Client: The target is the phosphocarrier protein HPr from Negativicutes.

Target sequence: MCQTVHCAVKGRLVGFRFILDGSDCIMTQEVVTIENKTGIHARPASIFVQTATKFKSKIQLKAKGKTVDAKSILMIMSLGLVKGTEITILADGPDEADAVKALKDLVDSKFGEE

Starting minibinder sequence: QMSDMDRWILAAVNYADKNGLRGEEAARTGKALFFRSFRDYARRNPVSDEMRAQARRLGEKLARALRQ

This is the structural model for those sequences.
């Protein structure tokens, strides 16, 4: 369960419910730190993108103040993501929770590397 | 859904990784593979000037990424 609670306590006030309803709760995100020694270069980037493209959701990766399409291997490699870099995985779509979980697990497992 | 160019880029990256290519060698080889795929596509399909320009831009971005 890695969802950030973007939804404030809703339903307490009718007008407040309208403001908080929907938009803050329609996407899933997770923060994770890159732990593999070489960072996200050719092989890890390929595995990440191939995993991400299995999902229907729009997936973005935020790092170093930039947000890129997580299904674009060139954009991901251009970020220069090294060990210790904190990234945010954002997904918006019908399988957003599954997408964030799968990609977080992939990063946490160091893409199968030591 | 992944486009043809995205697939060719991914294949070039995977090839460079599998063969241990790094730096300039990876950049040159990956770009060459990408443009080979594009040329093979262009033999079988009409290609607009916009698509050619996109392929050129993507090939250079691929080379920069692999050179890193």
């Amino acid at each position: 369960m890695c969802q950030t609670v973007h939804c404030a306590v809703k339903g307490r006030l009718v007008g407040f419910r309208f403001i908080l309803d929907g938009s803050d709760c329609i996407m899933t995100q997770e923060v994770v730190t890159i732990e593999n020694k070489t960072g996200i270069h050719a092989r890890p980037a390929s595995i990440f993108v191939q995993t991400a493209t299995k999902f229907k959701s729009k997936i973005q990766l935020k790092a170093k103040g930039k947000t890129v399409d997580a299904k674009s291997i060139l954009m991901i490699m251009s970020l220069g993501l090294v060990k210790g870099t904190e990234i945010t995985i954002l997904a918006d779509g019908p399988d957003e929770a599954d997408a964030v979980k799968a990609l977080k697990d992939l990063v946490d497992s160091k893409f199968g590397e030591e | 859904q992944m486009s043809d160019m995205d697939r060719w880029i991914l294949a070039a990256v995977n090839y460079a990784d599998k063969n241990g290519l790094r730096g300039e060698e990876a950049a040159r080889t990956g770009k060459a593979l990408f443009f080979r795929s594009f040329r093979d596509y262009a033999r079988r399909n009409p290609v607009s000037d916009e698509m050619r320009a996109q392929a050129r831009r993507l090939g250079e971005k691929l080379a920069r990424a692999l050179r890193q």

Consultant: All the structures and outcomes here are a structural model's predictions, plausible but not confirmed by measurement.

Client: What happens when the binder takes L10→V, A65→T and L66→R together?

Consultant: Predicted binding is weaker than for the start, which remains the baseline. Originally, L10 on helix 1 rests against the target's S46 and Q50, while on helix 3, A65 meets the target's M77 and L66 grazes it. The mutant has no reliable placement on the target, and the loss cannot be assigned to any one substitution.

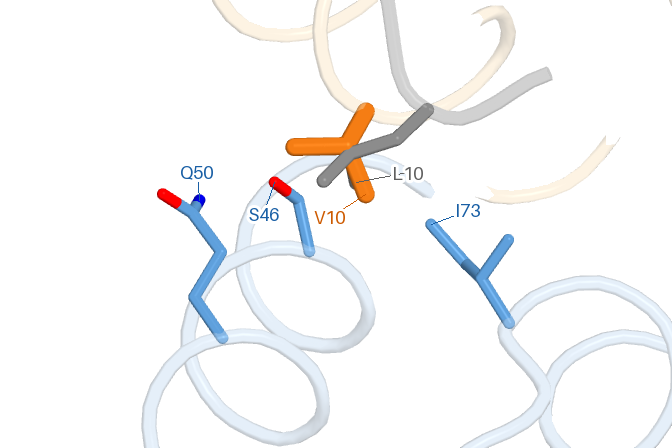
L10→V is shown near the target's S46, Q50 and I73, with the old side chain gray, the new one orange and target residues blue. Dashes in these pictures mark polar contacts in a single prediction; a bond that most other predictions lack is treated as absent in the text.

Client: What about L62→K, on helix 3?

Consultant: Predicted affinity falls sharply. L62 only brushes the target's L74, and the mutant's position is uncertain. So light a contact hardly explains the loss, though a charge here may disturb nonpolar packing within the binder.

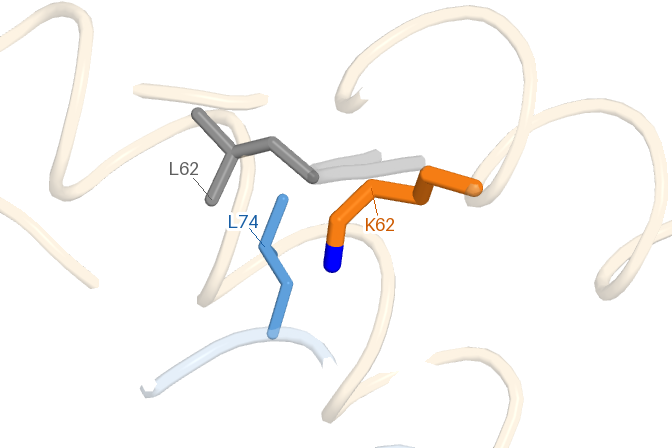
L62→K is shown near the target's L74, with the mutant laid onto the earlier design's pose.

Client: How does V13→A, on helix 1, fare?

Consultant: It is disfavored by the calculation. V13 sits against a nonpolar patch formed by the target's A42, I73 and M77. No dependable arrangement emerges for the mutant, but alanine is probably too short to fill that space.

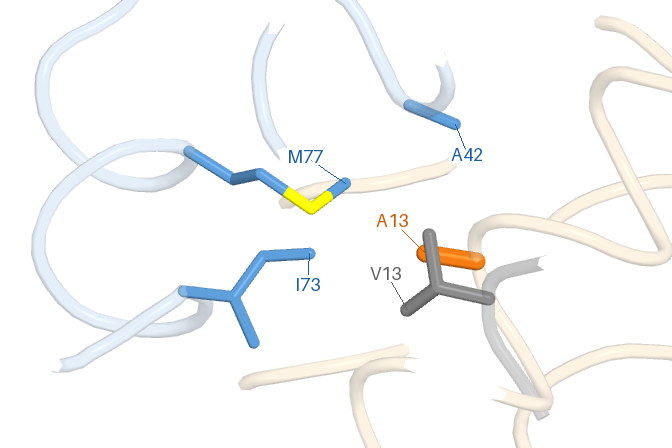
V13→A is shown with the target's A42, I73 and M77.

Client: And a larger side chain there, V13→Y?

Consultant: That is also predicted to weaken binding. The tyrosine's contacts are unknown because the complex is uncertain, though its ring may crowd the patch that valine covers. With both a smaller and a larger residue disfavored, a close fit seems to matter.

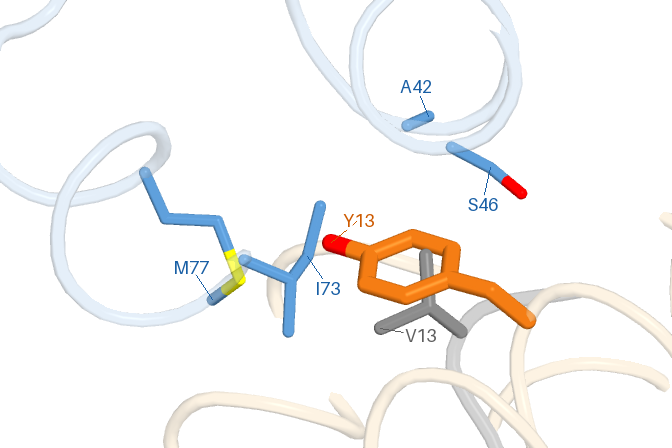
V13→Y is shown with the target's A42, S46, I73 and M77.

Client: What does S37→A do on helix 2?

Consultant: Predicted binding is essentially unchanged. Neither serine nor alanine keeps any lasting contact with the target, so the baseline retains S37.

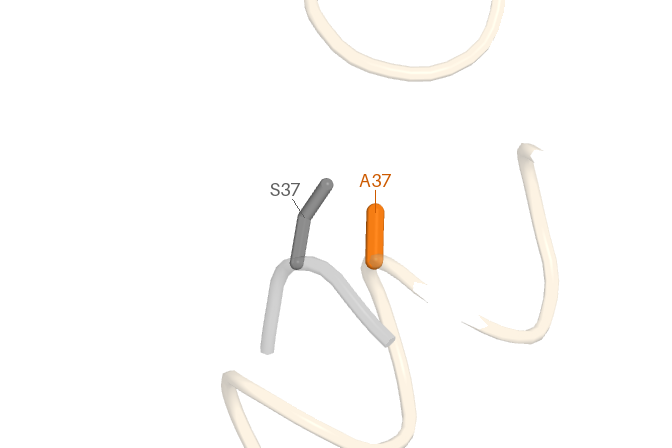
S37→A is shown with no target residue close enough to draw.

Client: What about L58→N, on helix 3?

Consultant: Predicted affinity rises greatly, and this mutant becomes the baseline. Asparagine lies against the target's L74, just as leucine does. The gains appear elsewhere: the binder's D6 forms hydrogen bonds to the target's backbone at I73 and L74, and the binder's V13 reaches the target's S46. A polar side chain at 58 may let helix 1 settle differently, although the local contact does not show how.

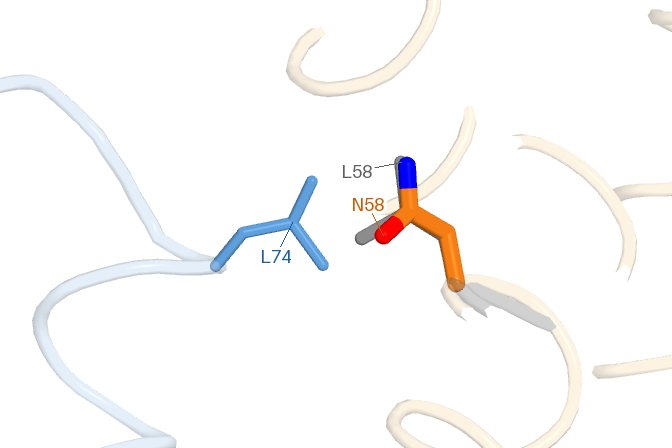
L58→N is shown beside the target's L74, with the old binder laid onto the new pose.

Client: Suppose that baseline takes E24→D, R52→Y and N58→F.

Consultant: Predicted binding is much weaker, so N58 stays. Position 24 on helix 2 and position 52 on helix 3 have no persistent target contact before or after, while phenylalanine still meets the target's L74. Losing the polar group at 58 is a reasonable suspect, but this mutant does not isolate it.

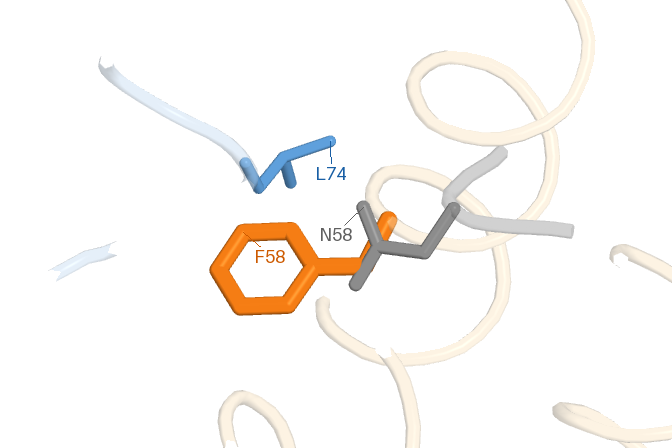
N58→F is shown beside the target's L74.

Client: How does L10→M compare?

Consultant: The calculation finds little difference, and L10 is kept. Methionine preserves leucine's contacts with the target's S46 and Q50 and extends to V49 and I73. Touching more residues does not necessarily raise predicted affinity, perhaps because a flexible side chain costs more to hold in place.

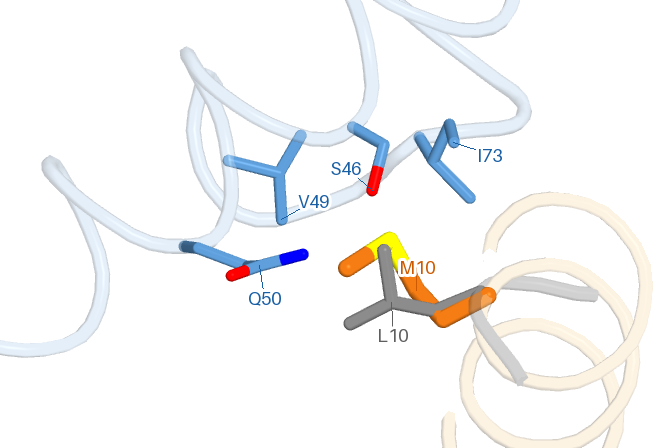
L10→M is shown with the target's S46, V49, Q50 and I73.

Client: What does V13→A do now that N58 is present?

Consultant: It is computed to be highly unfavorable. In this baseline, valine touches the target's A42 and S46, whereas alanine reaches only A42. The binder shifts: its K61 meets the target's L74, but its D6 loses both its hold on the target's S72 and its hydrogen bond to the I73 backbone. Valine's bulk therefore seems to help position D6.

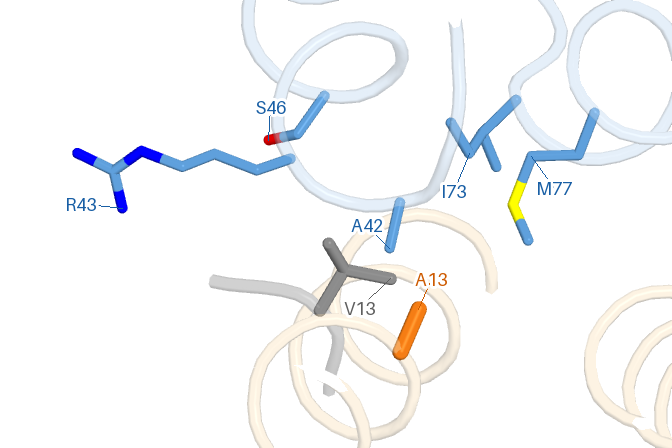
V13→A is shown with the target's A42, R43, S46, I73 and M77.

Client: And V13→K?

Consultant: Predicted affinity drops steeply. The mutant cannot be placed with any certainty, but a long, charged lysine probably fits poorly where valine nestles against the target's A42 and S46. The baseline keeps V13.

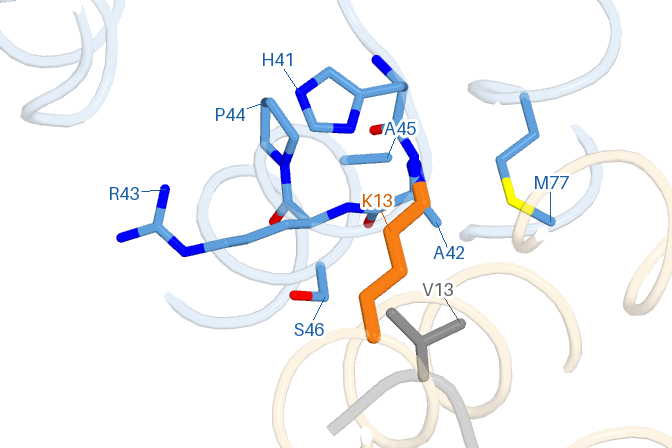
V13→K is shown on the earlier design's pose, near target residues including A42, R43, S46 and M77.

Client: What comes of I9→A, N14→L and D17→L, all on helix 1?

Consultant: Together they are predicted to strengthen binding, and all three enter the baseline. Position 9 keeps its contact with the target's L74 but lets go of I73. At 14, hydrogen bonds to the target's S46 and Q50 give way to packing against Q50. At 17, the salt bridge to the target's R43 disappears, though leucine still lies against that arginine. Elsewhere, the binder's K61 gains the target's S78, and V13 parts from S46.

Glutamine and arginine have nonpolar stretches that may suit leucine, while exposed polar bonds compete with water. Still, no single substitution can take the credit.

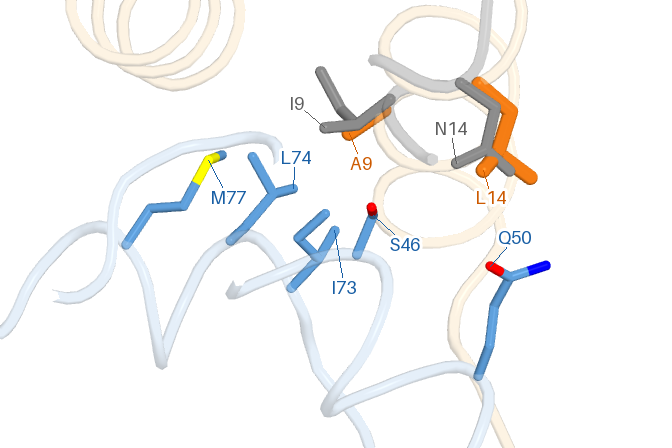
I9→A and N14→L are shown with the target's S46, Q50, I73, L74 and M77.

Client: What about D6→M, near the start of helix 1?

Consultant: The calculation strongly disfavors it. D6 hydrogen-bonds to the target's S72 and to the backbone of I73 and L74. Methionine still touches S72 and L74 but makes none of those bonds, which likely explains the loss. Packing also rearranges: the binder's L17 and L62 gain contacts, while its V13, K61 and L66 lose some.

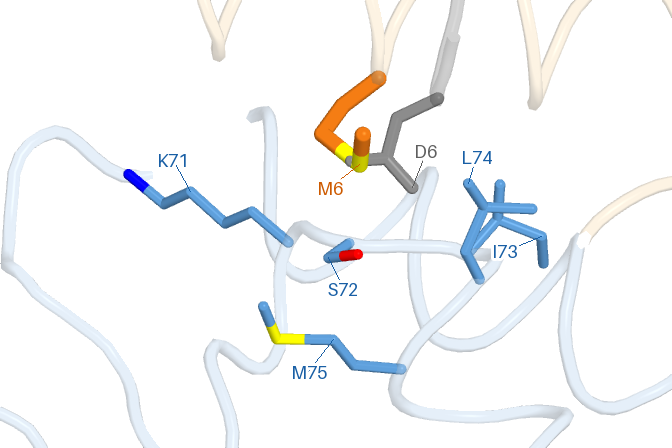
D6→M is shown with the target's K71, S72, I73, L74 and M75.

Client: And D6→N?

Consultant: Predicted binding is weaker, so D6 stays. Asparagine bonds to the target's backbone at K71 and I73, but lacks the bonds to S72 and L74. The binder's L62 gains L74, while its L10, V13 and K61 lose the target's Q50, I73 and S78, respectively. The target's I73 and L74 begin a helix, where free backbone NH groups generally welcome a negative charge. A neutral amide is probably only a partial replacement.

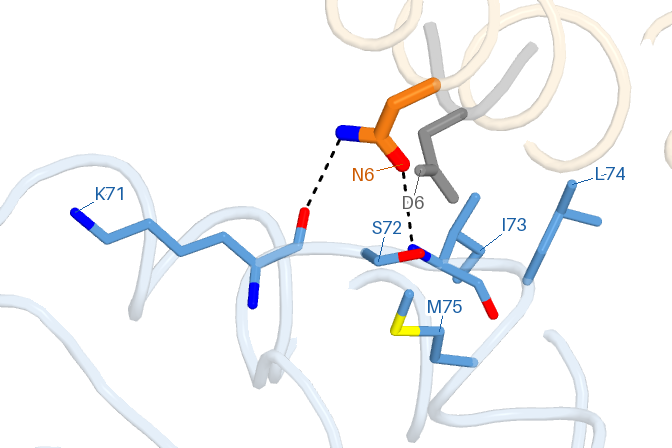
D6→N is shown with the target's K71, S72, I73, L74 and M75.

Client: How does K61→I, on helix 3, turn out?

Consultant: Predicted affinity rises, and the substitution joins the baseline. Lysine touches the target's L74 and S78, whereas isoleucine touches M77 and S78. The binder's A65 also settles against the target's A42 and forms a backbone-to-backbone hydrogen bond with it. A branched nonpolar side chain plausibly suits M77 and helps seat helix 3.

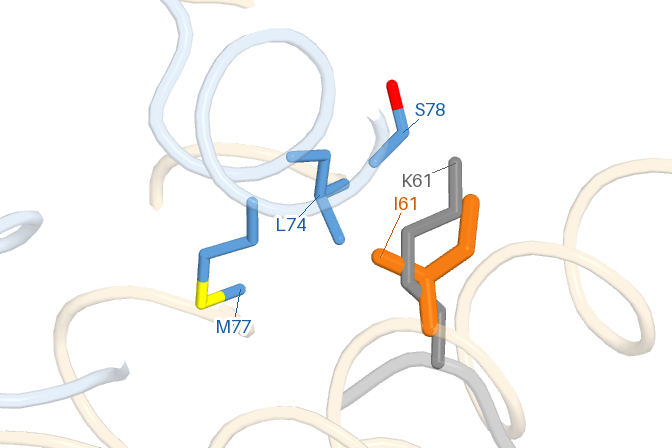
K61→I is shown with the target's L74, M77 and S78.

Client: What about M2→Q, in the binder's opening loop?

Consultant: It is computed to be about neutral, and M2 remains. Methionine skims the target's V49, T53 and K71, while glutamine skims S72 and L74. Neither seems engaged enough to matter.

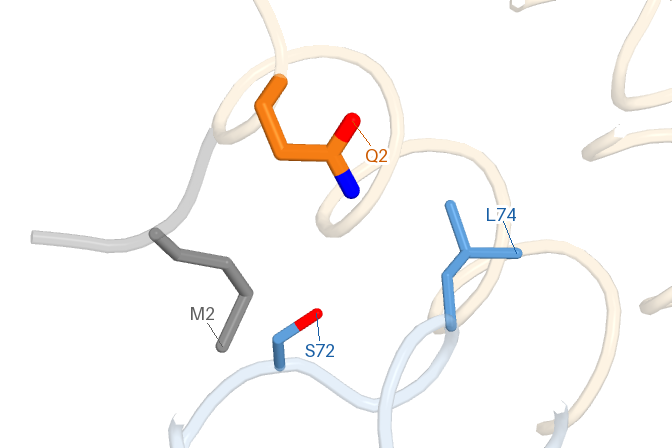
M2→Q is shown near the target's S72 and L74, with the old binder laid onto the new pose.

Client: And M5→E, on helix 1?

Consultant: Predicted affinity holds roughly steady, so the baseline is unchanged. Both side chains make only glancing contact with the target's L74, and the new charge can probably stay in water.

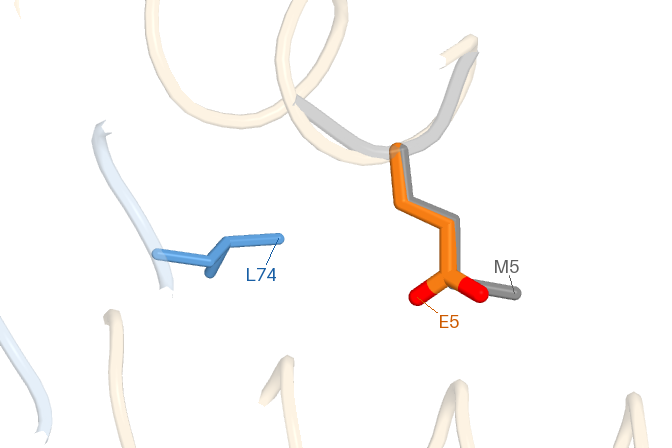
M5→E is shown near the target's L74.

Client: What does N58→Y do?

Consultant: Predicted binding stays about the same, and N58 is retained. Tyrosine keeps the contact with the target's L74 and adds M75, while the binder's L62 reaches the target's M77. A ring is thus tolerated here, at least in this baseline. Asparagine and tyrosine both carry a polar group that leucine and phenylalanine lack, which may matter more than size.

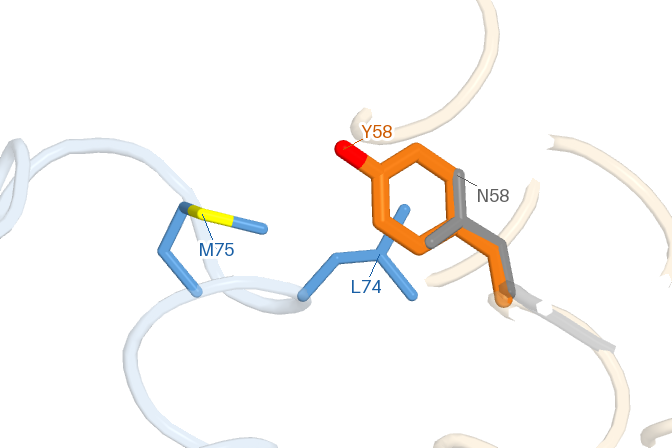
N58→Y is shown with the target's L74 and M75.

Client: Which design comes out best overall?

Consultant: It is the one carrying I9→A, N14→L, D17→L, L58→N and K61→I, with predicted binding far stronger than the start's.

Final sequence: QMSDMDRWALAAVLYALKNGLRGEEAARTGKALFFRSFRDYARRNPVSDEMRAQARRNGEILARALRQ

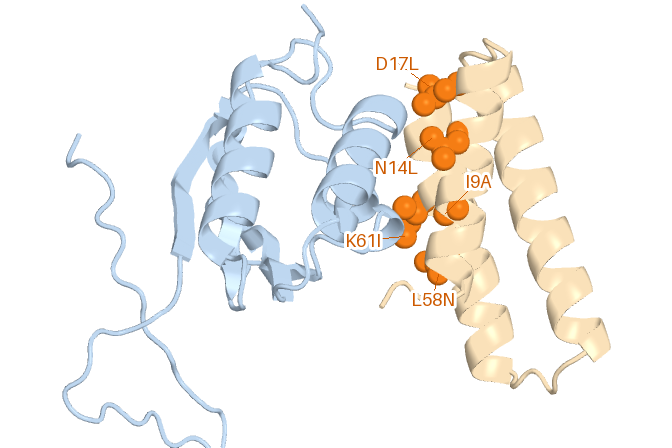
The whole final complex is shown with the target pale blue, the binder pale orange and the side chains that differ from the start as orange spheres.

Client: What does this target want from a binder?

Consultant: The predictions favor a polar anchor alongside mostly nonpolar packing from helices 1 and 3. The anchor is aspartate at binder position 6, bonding to the target's S72 and the backbone of I73 and L74. Position 13 is best served by a compact valine against the target's A42 and I73, and position 10 accepts leucine or methionine over S46 and Q50. The binder's A9, L14 and L17 are favored as a group, facing the target's L74, Q50 and R43.

On helix 3, the calculation prefers asparagine at 58 beside the target's L74, with tyrosine comparable, and isoleucine at 61 against M77 and S78. The binder's A65 and L66 meet the target's A42, and its Q68 meets H41, though their separate contributions are untested.

The predictions argue against replacing D6 with a neutral residue, making position 13 smaller, bulkier or charged, and putting lysine at 62. A purely nonpolar side chain at 58 also looks unfavorable, while the substitutions tried at 2, 5 and 37 make little computed difference.